# A nanobody against a ribosomal protein/NADH dehydrogenase domain

The starting design is a nanobody (VHH) that sits across a helical surface and a neighbouring strand of its target, a eukaryotic ribosomal protein/NADH dehydrogenase domain-containing protein. Every structure and binding effect described here is a computational prediction, not a measurement.

Target sequence, possibly one domain of the protein: MSFAKAFSPALREIRILCSQTGPASAGTRQFIQNNYLTIKQHNPDLPVLIREATGTPARVFARFEKGQEKHVELENVPAKDVESQILKLLQA

Starting nanobody: QLQLVESGGGLVQAGGSMRLSCAASGSISFYQMGWHRQAPGKQRELVAAILLDGTRYDDSVKGRFTISRDNTKNTVYLQMNSLKVEDTAVYYCARKSLWESDPRVYWGQGTQVTVSS

The two are predicted to dock like this:
């Protein structure tokens, strides 16, 4: 809930890849459930795409202006650590 | 087939309160649940959404409306306070998956809310 602060103004898209059921994505799924609506509340025009990555590790991609893209690996990362890693990514 | 049934609508004076309920025939856990409304001659618009502990409200209802859920009863509520004539609309319950691969939205049949001055 405190995750609602503004992100980099250059941020254009967030893509979240994780498993709908696998235990290694549990922290990432909890992040989505806790923060998705708050993110949309403060950033209504920012696409946040949630995609299943069966057989691939959980990760988040941030696309920025000028074609820049970065990601963070989140496989087996607990929910409390997922938020800080995503915040660091989105402020870059 | 998932069914959503809204209830609790009716006629109320401006300044009054009303509580809407949406009963789902299946689980609402881990889905985005929401209320939308459609006034005569207008497009259907989001009023409020809830996912776990997170909520989102249209600016026109912030501070007056509260969305909540009871997962054990598969029911979503909309508490509407300080009602205005412009809140008059058919209110629809919706269930939506957040997953890109499932873009489907399930809708109820709607319940009429009429606010008289």
């Amino acid at each position: 809930m405190s995750f609602a602060k503004a992100f980099s103004p250059a941020l254009r898209e967030i893509r979240i890849l994780c498993s709908q059921t696998g235990p290694a994505s549990a922290g990432t799924r909890q992040f989505i459930q806790n923060n998705y609506l708050t993110i949309k509340q403060h950033n209504p025009d920012l696409p946040v795409l949630i995609r299943e990555a069966t057989g691939t590790p959980a990760r988040v991609f941030a696309r920025f202006e000028k074609g820049q893209e970065k990601h963070v690996e989140l496989e087996n990362v607990p929910a409390k650590d997922v938020e800080s890693q995503i915040l660091k990514l989105l402020q870059a | 087939q998932l069914q959503l049934v809204e209830s609790g609508g009716g006629l109320v004076q401006a300044g009054g309160s009303m509580r809407l309920s949406c009963a789902a025939s299946g689980s609402i856990s881990f889905y985005q649940m929401g209320w939308h409304r459609q006034a005569p001659g207008k497009q259907r618009e989001l009023v409020a959404a809830i996912l776990l502990d997170g909520t989102r409200y249209d600016d026109s209802v912030k501070g007056r409306f509260t969305i909540s859920r009871d997962n054990t009863k598969n029911t979503v509520y909309l508490q509407m306070n300080s009602l205005k004539v412009e809140d008059t609309a058919v209110y629809y319950c919706a269930r939506k998956s957040l997953w890109e691969s499932d873009p489907r939205v399930y809708w109820g049949q709607g319940t009429q809310v009429t606010v008289s001055s």

Residues are numbered sequentially along each chain, without an antibody numbering scheme.

The binder's CDR1 and CDR2 loops cover the helical surface. Binder F30 and L52 lie against target Q33, binder Q32 and A49 against target L37, and binder L51 spans both. Binder Y57 makes a backbone hydrogen bond to target Q41.

CDR3 reaches toward the strand. Binder L98 rests on target Y36 and I50, and binder W99 spreads over target C18, Q20, I50, R51 and E52. Binder E100 forms a backbone-to-backbone hydrogen bond with target I50 and a salt bridge with target R51. Each trial makes one mutation in the working design, the best variant so far, and is judged against it.

## CDR1 and the target's helical surface

Trial 1, Q32I in CDR1, is predicted to stabilize the complex. The glutamine lies against target L37, whereas the isoleucine settles on target Y36, and binder L98 gains a contact with target I32. A nonpolar, branched side chain probably suits this aromatic and aliphatic patch better than an amide does. Q32I enters the working design.

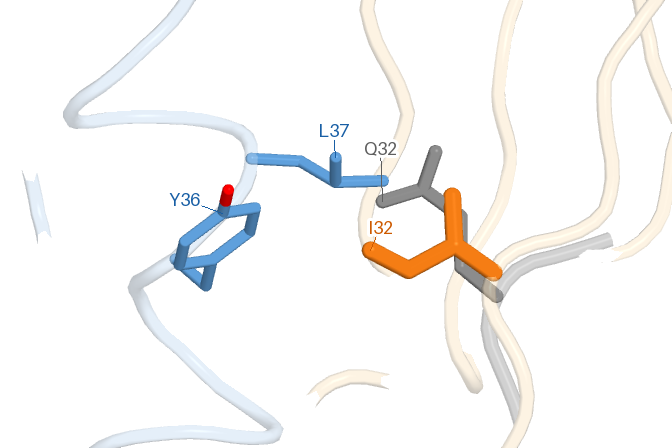
Binder Q32I beside target Y36 and L37, with the old side chain in gray, the new one in orange and target residues in blue. Throughout, dashed lines are the polar contacts of just the one model drawn; the text counts only contacts that most of the models share.

## CDR3 over the target's strands

Trial 2 makes W99F in CDR3, which is predicted to destabilize the complex severely. Tryptophan covers target C18, Q20 and the strand from I50 to E52, but with phenylalanine the binder cannot be placed reliably. Phenylalanine is aromatic too, so the larger surface of the indole, or its NH group, may be what matters.

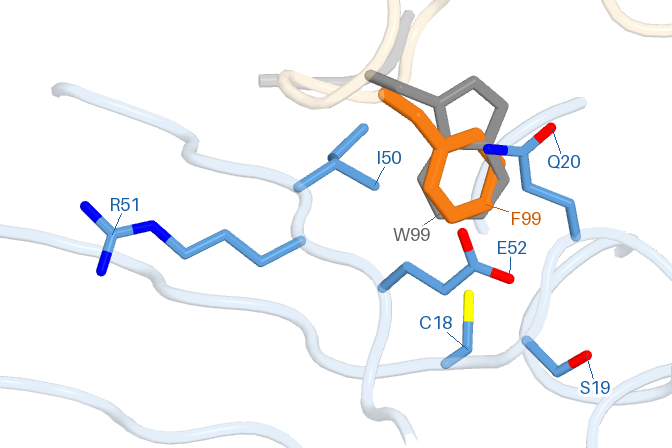
Binder W99F with target C18, S19, Q20, I50, R51 and E52.

W99V, in trial 3, is also predicted to destabilize the complex greatly. Again no dependable binding arrangement emerges, so there are no new contacts to inspect. Valine is hydrophobic but presumably far too short to span the surface that tryptophan covers, and W99 stays.

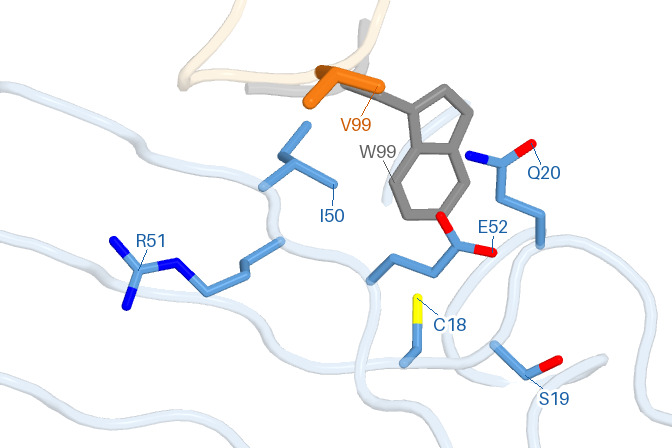
Binder W99V, laid onto the working design's pose, with target C18 to Q20 and I50 to E52.

## CDR1 and CDR2 around target Q33 and L37

Trial 4 introduces G54L in CDR2, and the prediction is a large destabilization. The glycine only grazes target L37, yet the leucine variant has no well-defined position on the target. Glycine permits backbone angles that other residues disfavor, so leucine may distort the loop, or it may simply lack room. The working design keeps G54.

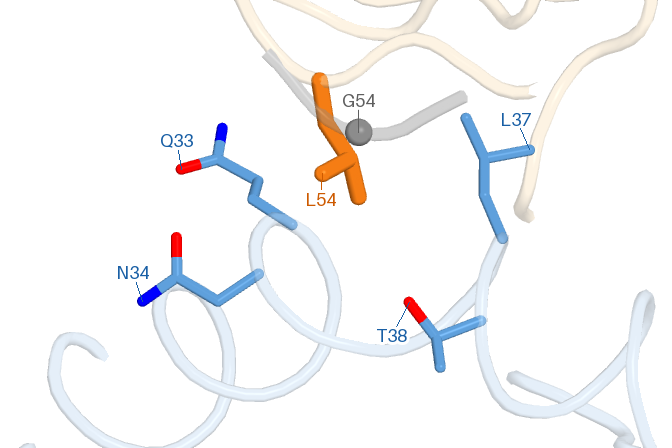
Binder G54L near target Q33, N34, L37 and T38.

In trial 5, F30G in CDR1 is predicted to stabilize the complex. The phenylalanine ring leans on target Q33, while glycine scarcely reaches it. Reduced contact does not itself explain the gain. Perhaps the bulky ring is a poor partner for a polar glutamine, or glycine lets the loop relax. F30G is carried forward alongside Q32I.

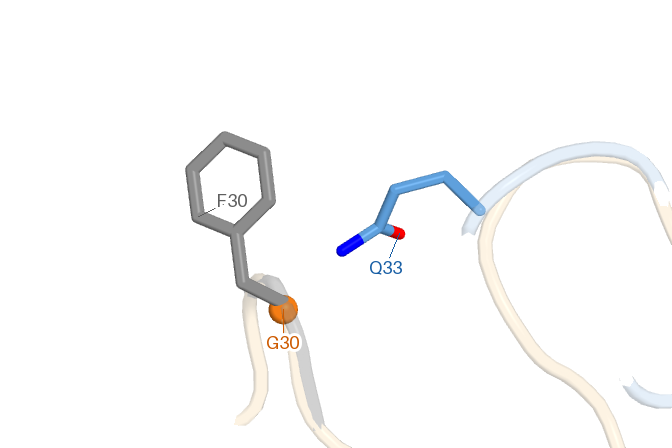
Binder F30G next to target Q33.

Trial 6, L51T in CDR2, is predicted to destabilize the complex sharply. Leucine bridges target Q33 and L37, whereas threonine keeps no consistent contact with the target. The binder shifts, and its R56 loses a contact with target K40. The longer, wholly nonpolar leucine appears to help seat CDR2 on the helix, and it is retained.

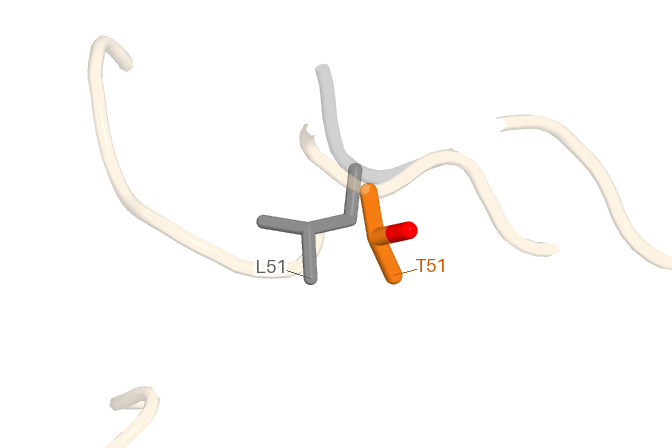
Binder L51T, with the old binder laid onto the new pose and no target residue close enough to be drawn.

T55P follows in trial 7 and is predicted to leave the complex much less stable. This CDR2 threonine merely brushes target L37 and Q41, but with proline the binder's placement becomes uncertain. Such light contacts hardly account for the loss. Proline restricts the backbone and removes its amide hydrogen, which could reshape the loop, and the mutation is dropped.

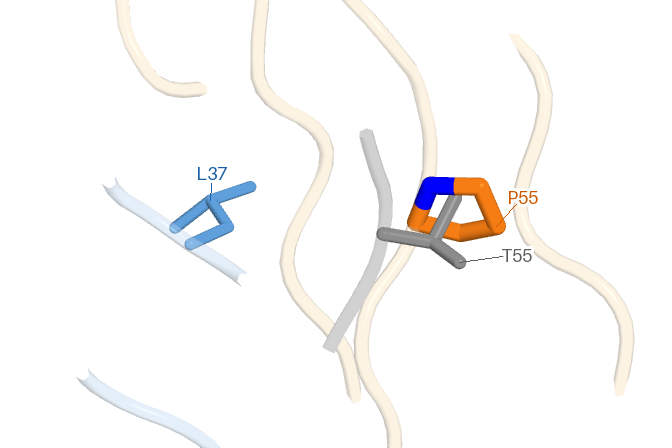
Binder T55P, laid onto the working design's pose, with target L37.

## CDR3 at the strand edge

Trial 8 places E100W in CDR3, with a strongly destabilizing predicted effect. Glutamate pairs its backbone with target I50 and its charge with target R51, while the tryptophan variant yields no trustworthy pose. Tryptophan cannot form the salt bridge, and its bulk may also hinder the backbone pairing. E100 remains.

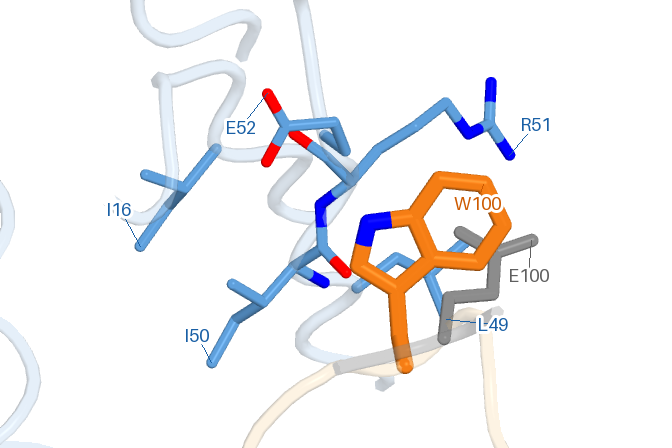
Binder E100W, laid onto the working design's pose, with target I16 and L49 to E52.

## CDR2 beside target L37

In trial 9, the binder mutation I50Y is predicted to destabilize the complex. Both isoleucine and tyrosine make only glancing contact with target L37, so the interface offers no clear explanation. The larger ring might disturb the nanobody's own packing beneath CDR2. The isoleucine is kept.

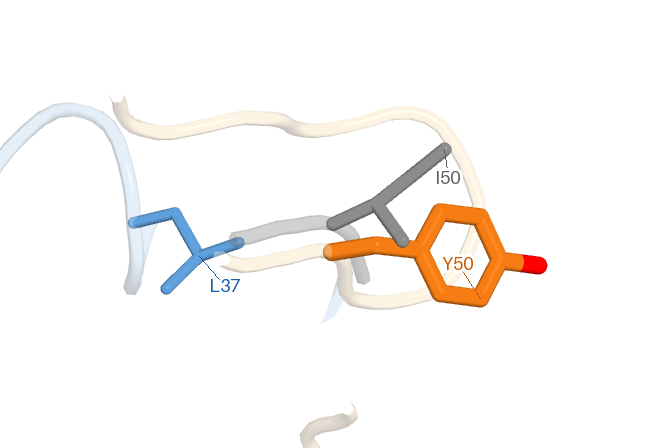
Binder I50Y near target L37.

## CDR3 along target I50 to E52

Trial 10 applies W99F to a working design that now includes F30G, and once more it is predicted to destabilize the complex severely. The broad tryptophan footprint on target C18, Q20 and I50 to E52 gives way to an unresolved binding mode. The change in CDR1 apparently does not ease the need for the larger ring, so W99 stays.

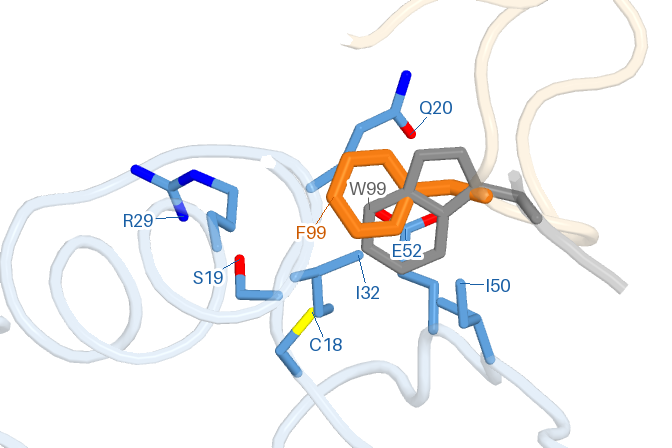
Binder W99F with target C18, S19, Q20, R29, I32, I50 and E52.

With E100T, trial 11 is predicted to cause a major loss of complex stability. The binder has no credible placement in which to look for the former bonds to target I50 and R51. Threonine could in principle supply the same backbone hydrogen bond, but it is short and neutral. Since small and large neutral replacements both fare badly, glutamate's charge and reach probably matter, and it is retained.

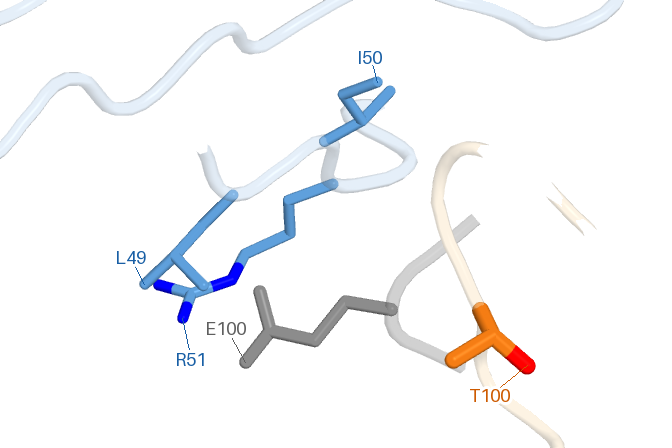
Binder E100T, laid onto the working design's pose, with target L49, I50 and R51.

## CDR2 along the helix, from target Q33 to Q41

Trial 12, L52V, is predicted to destabilize the complex greatly. Leucine rests on target Q33, whereas the valine variant cannot be positioned with confidence. The swap looks conservative, but valine is shorter and branches right next to the backbone, so it may miss the glutamine or strain the loop. It is not carried forward.

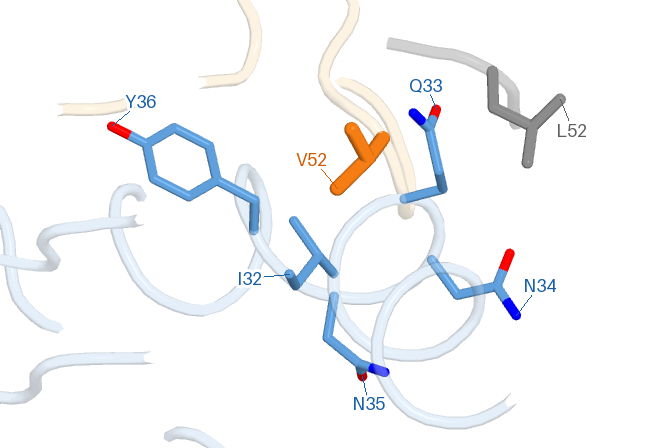
Binder L52V, laid onto the working design's pose, with target I32 to Y36.

For R56P in trial 13, the prediction is a less stable complex. Arginine lies along target K40 and Q41, and proline trades those contacts for one with target L37. That nonpolar contact seems insufficient to offset the lost reach or the added backbone constraint. R56 stays.

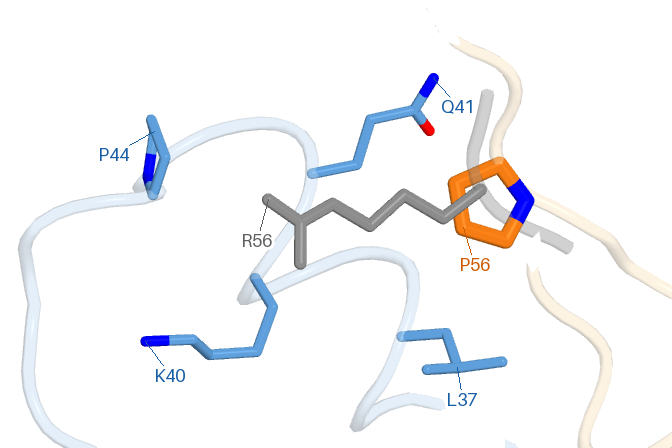
Binder R56P with target L37, K40, Q41 and P44.

Trial 14, R56Q, is predicted to leave the stability of the complex essentially unchanged. Glutamine preserves the contacts with target K40 and Q41 and adds one with L37. Taken with the proline result, this suggests that a long, flexible side chain on an unconstrained backbone matters more here than positive charge. With no clear gain, the working design keeps arginine.

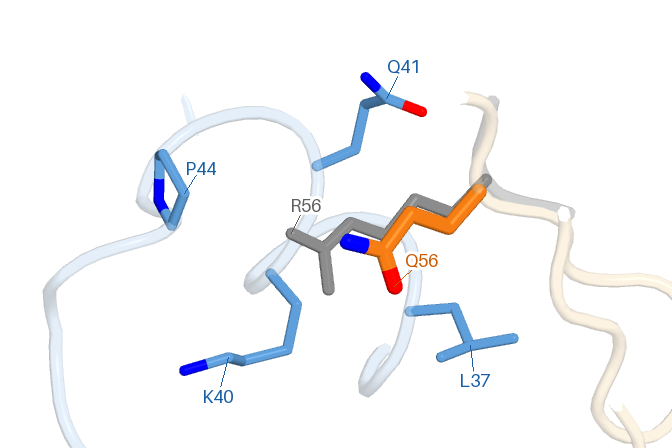
Binder R56Q with target L37, K40, Q41 and P44.

## CDR3 and CDR2 around target I32 to Y36

L98V in CDR3, the mutation in trial 15, is predicted to destabilize the complex heavily. Leucine nestles against target I32, Y36 and I50, where helix meets strand, and the valine variant has no reliable binding geometry. Both side chains are hydrophobic, so length and shape probably decide the fit. L98 is kept.

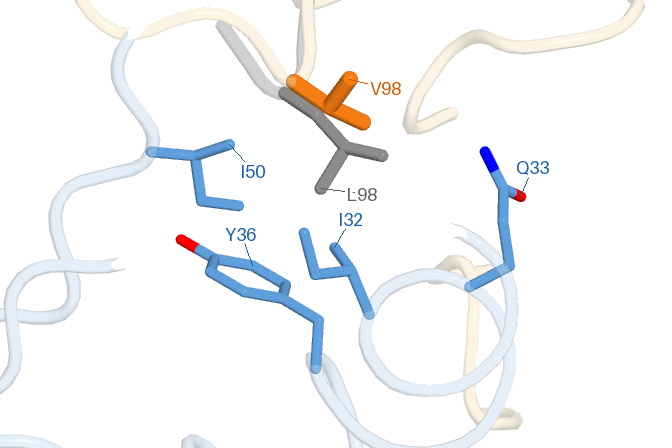
Binder L98V, laid onto the working design's pose, with target I32, Q33, Y36 and I50.

Trial 16 makes L52N in CDR2, which is predicted to stabilize the complex. Asparagine rests on target Q33 as leucine does, and also hydrogen-bonds to it. Unlike valine, it branches at the same point as leucine, so it plausibly preserves the fit while giving the target's amide a polar partner. L52N joins the working design.

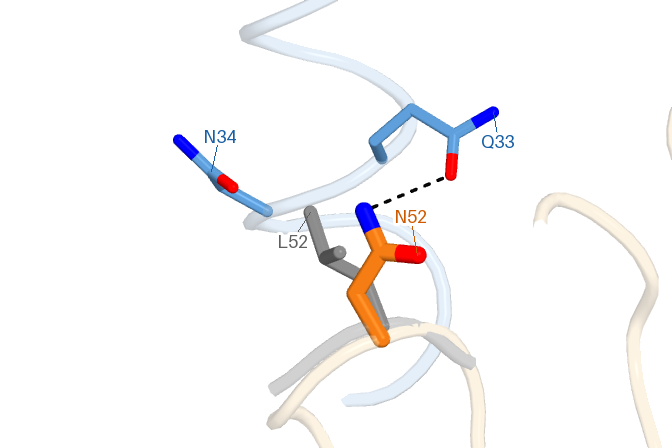
Binder L52N with target Q33 and N34.

## The whole interface

The best variant of the series is F30G/Q32I/L52N. It is predicted to form a far more stable complex than the starting design, and its interface is modelled with confidence.

Final nanobody: QLQLVESGGGLVQAGGSMRLSCAASGSISGYIMGWHRQAPGKQRELVAAILNDGTRYDDSVKGRFTISRDNTKNTVYLQMNSLKVEDTAVYYCARKSLWESDPRVYWGQGTQVTVSS

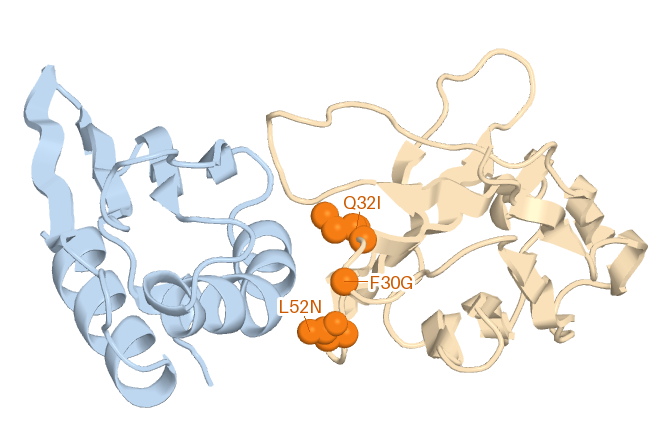
The final complex, with the target in pale blue, the binder in pale orange and the changes from the start, F30G/Q32I/L52N, as orange spheres.

Where the target's helix meets its strands, the predictions favor closely matched side chains in CDR3. Binder position 98 calls for leucine's reach into the hydrophobic patch of target I32, Y36 and I50. Position 99 calls for tryptophan's broad ring, and position 100 for a glutamate that combines backbone pairing with a salt bridge to target R51.

Along the helix, they favor nonpolar side chains against target Y36 and L37, supplied by binder I32 and L51, and a hydrogen-bonding partner for target Q33, supplied by binder N52. Glycine is preferred to phenylalanine at binder position 30, and either arginine or glutamine serves at 56. Binder A49 and Y57 hold their starting contacts in the final design, though no trial tests them.

The changes to avoid, on these predictions, are shrinking binder L51, L98 or W99, replacing E100 with a neutral residue, and putting valine at 52. CDR2 also responds poorly to proline at 55 or 56 and to added bulk at 50 or 54, even where the original residue makes little contact with the target.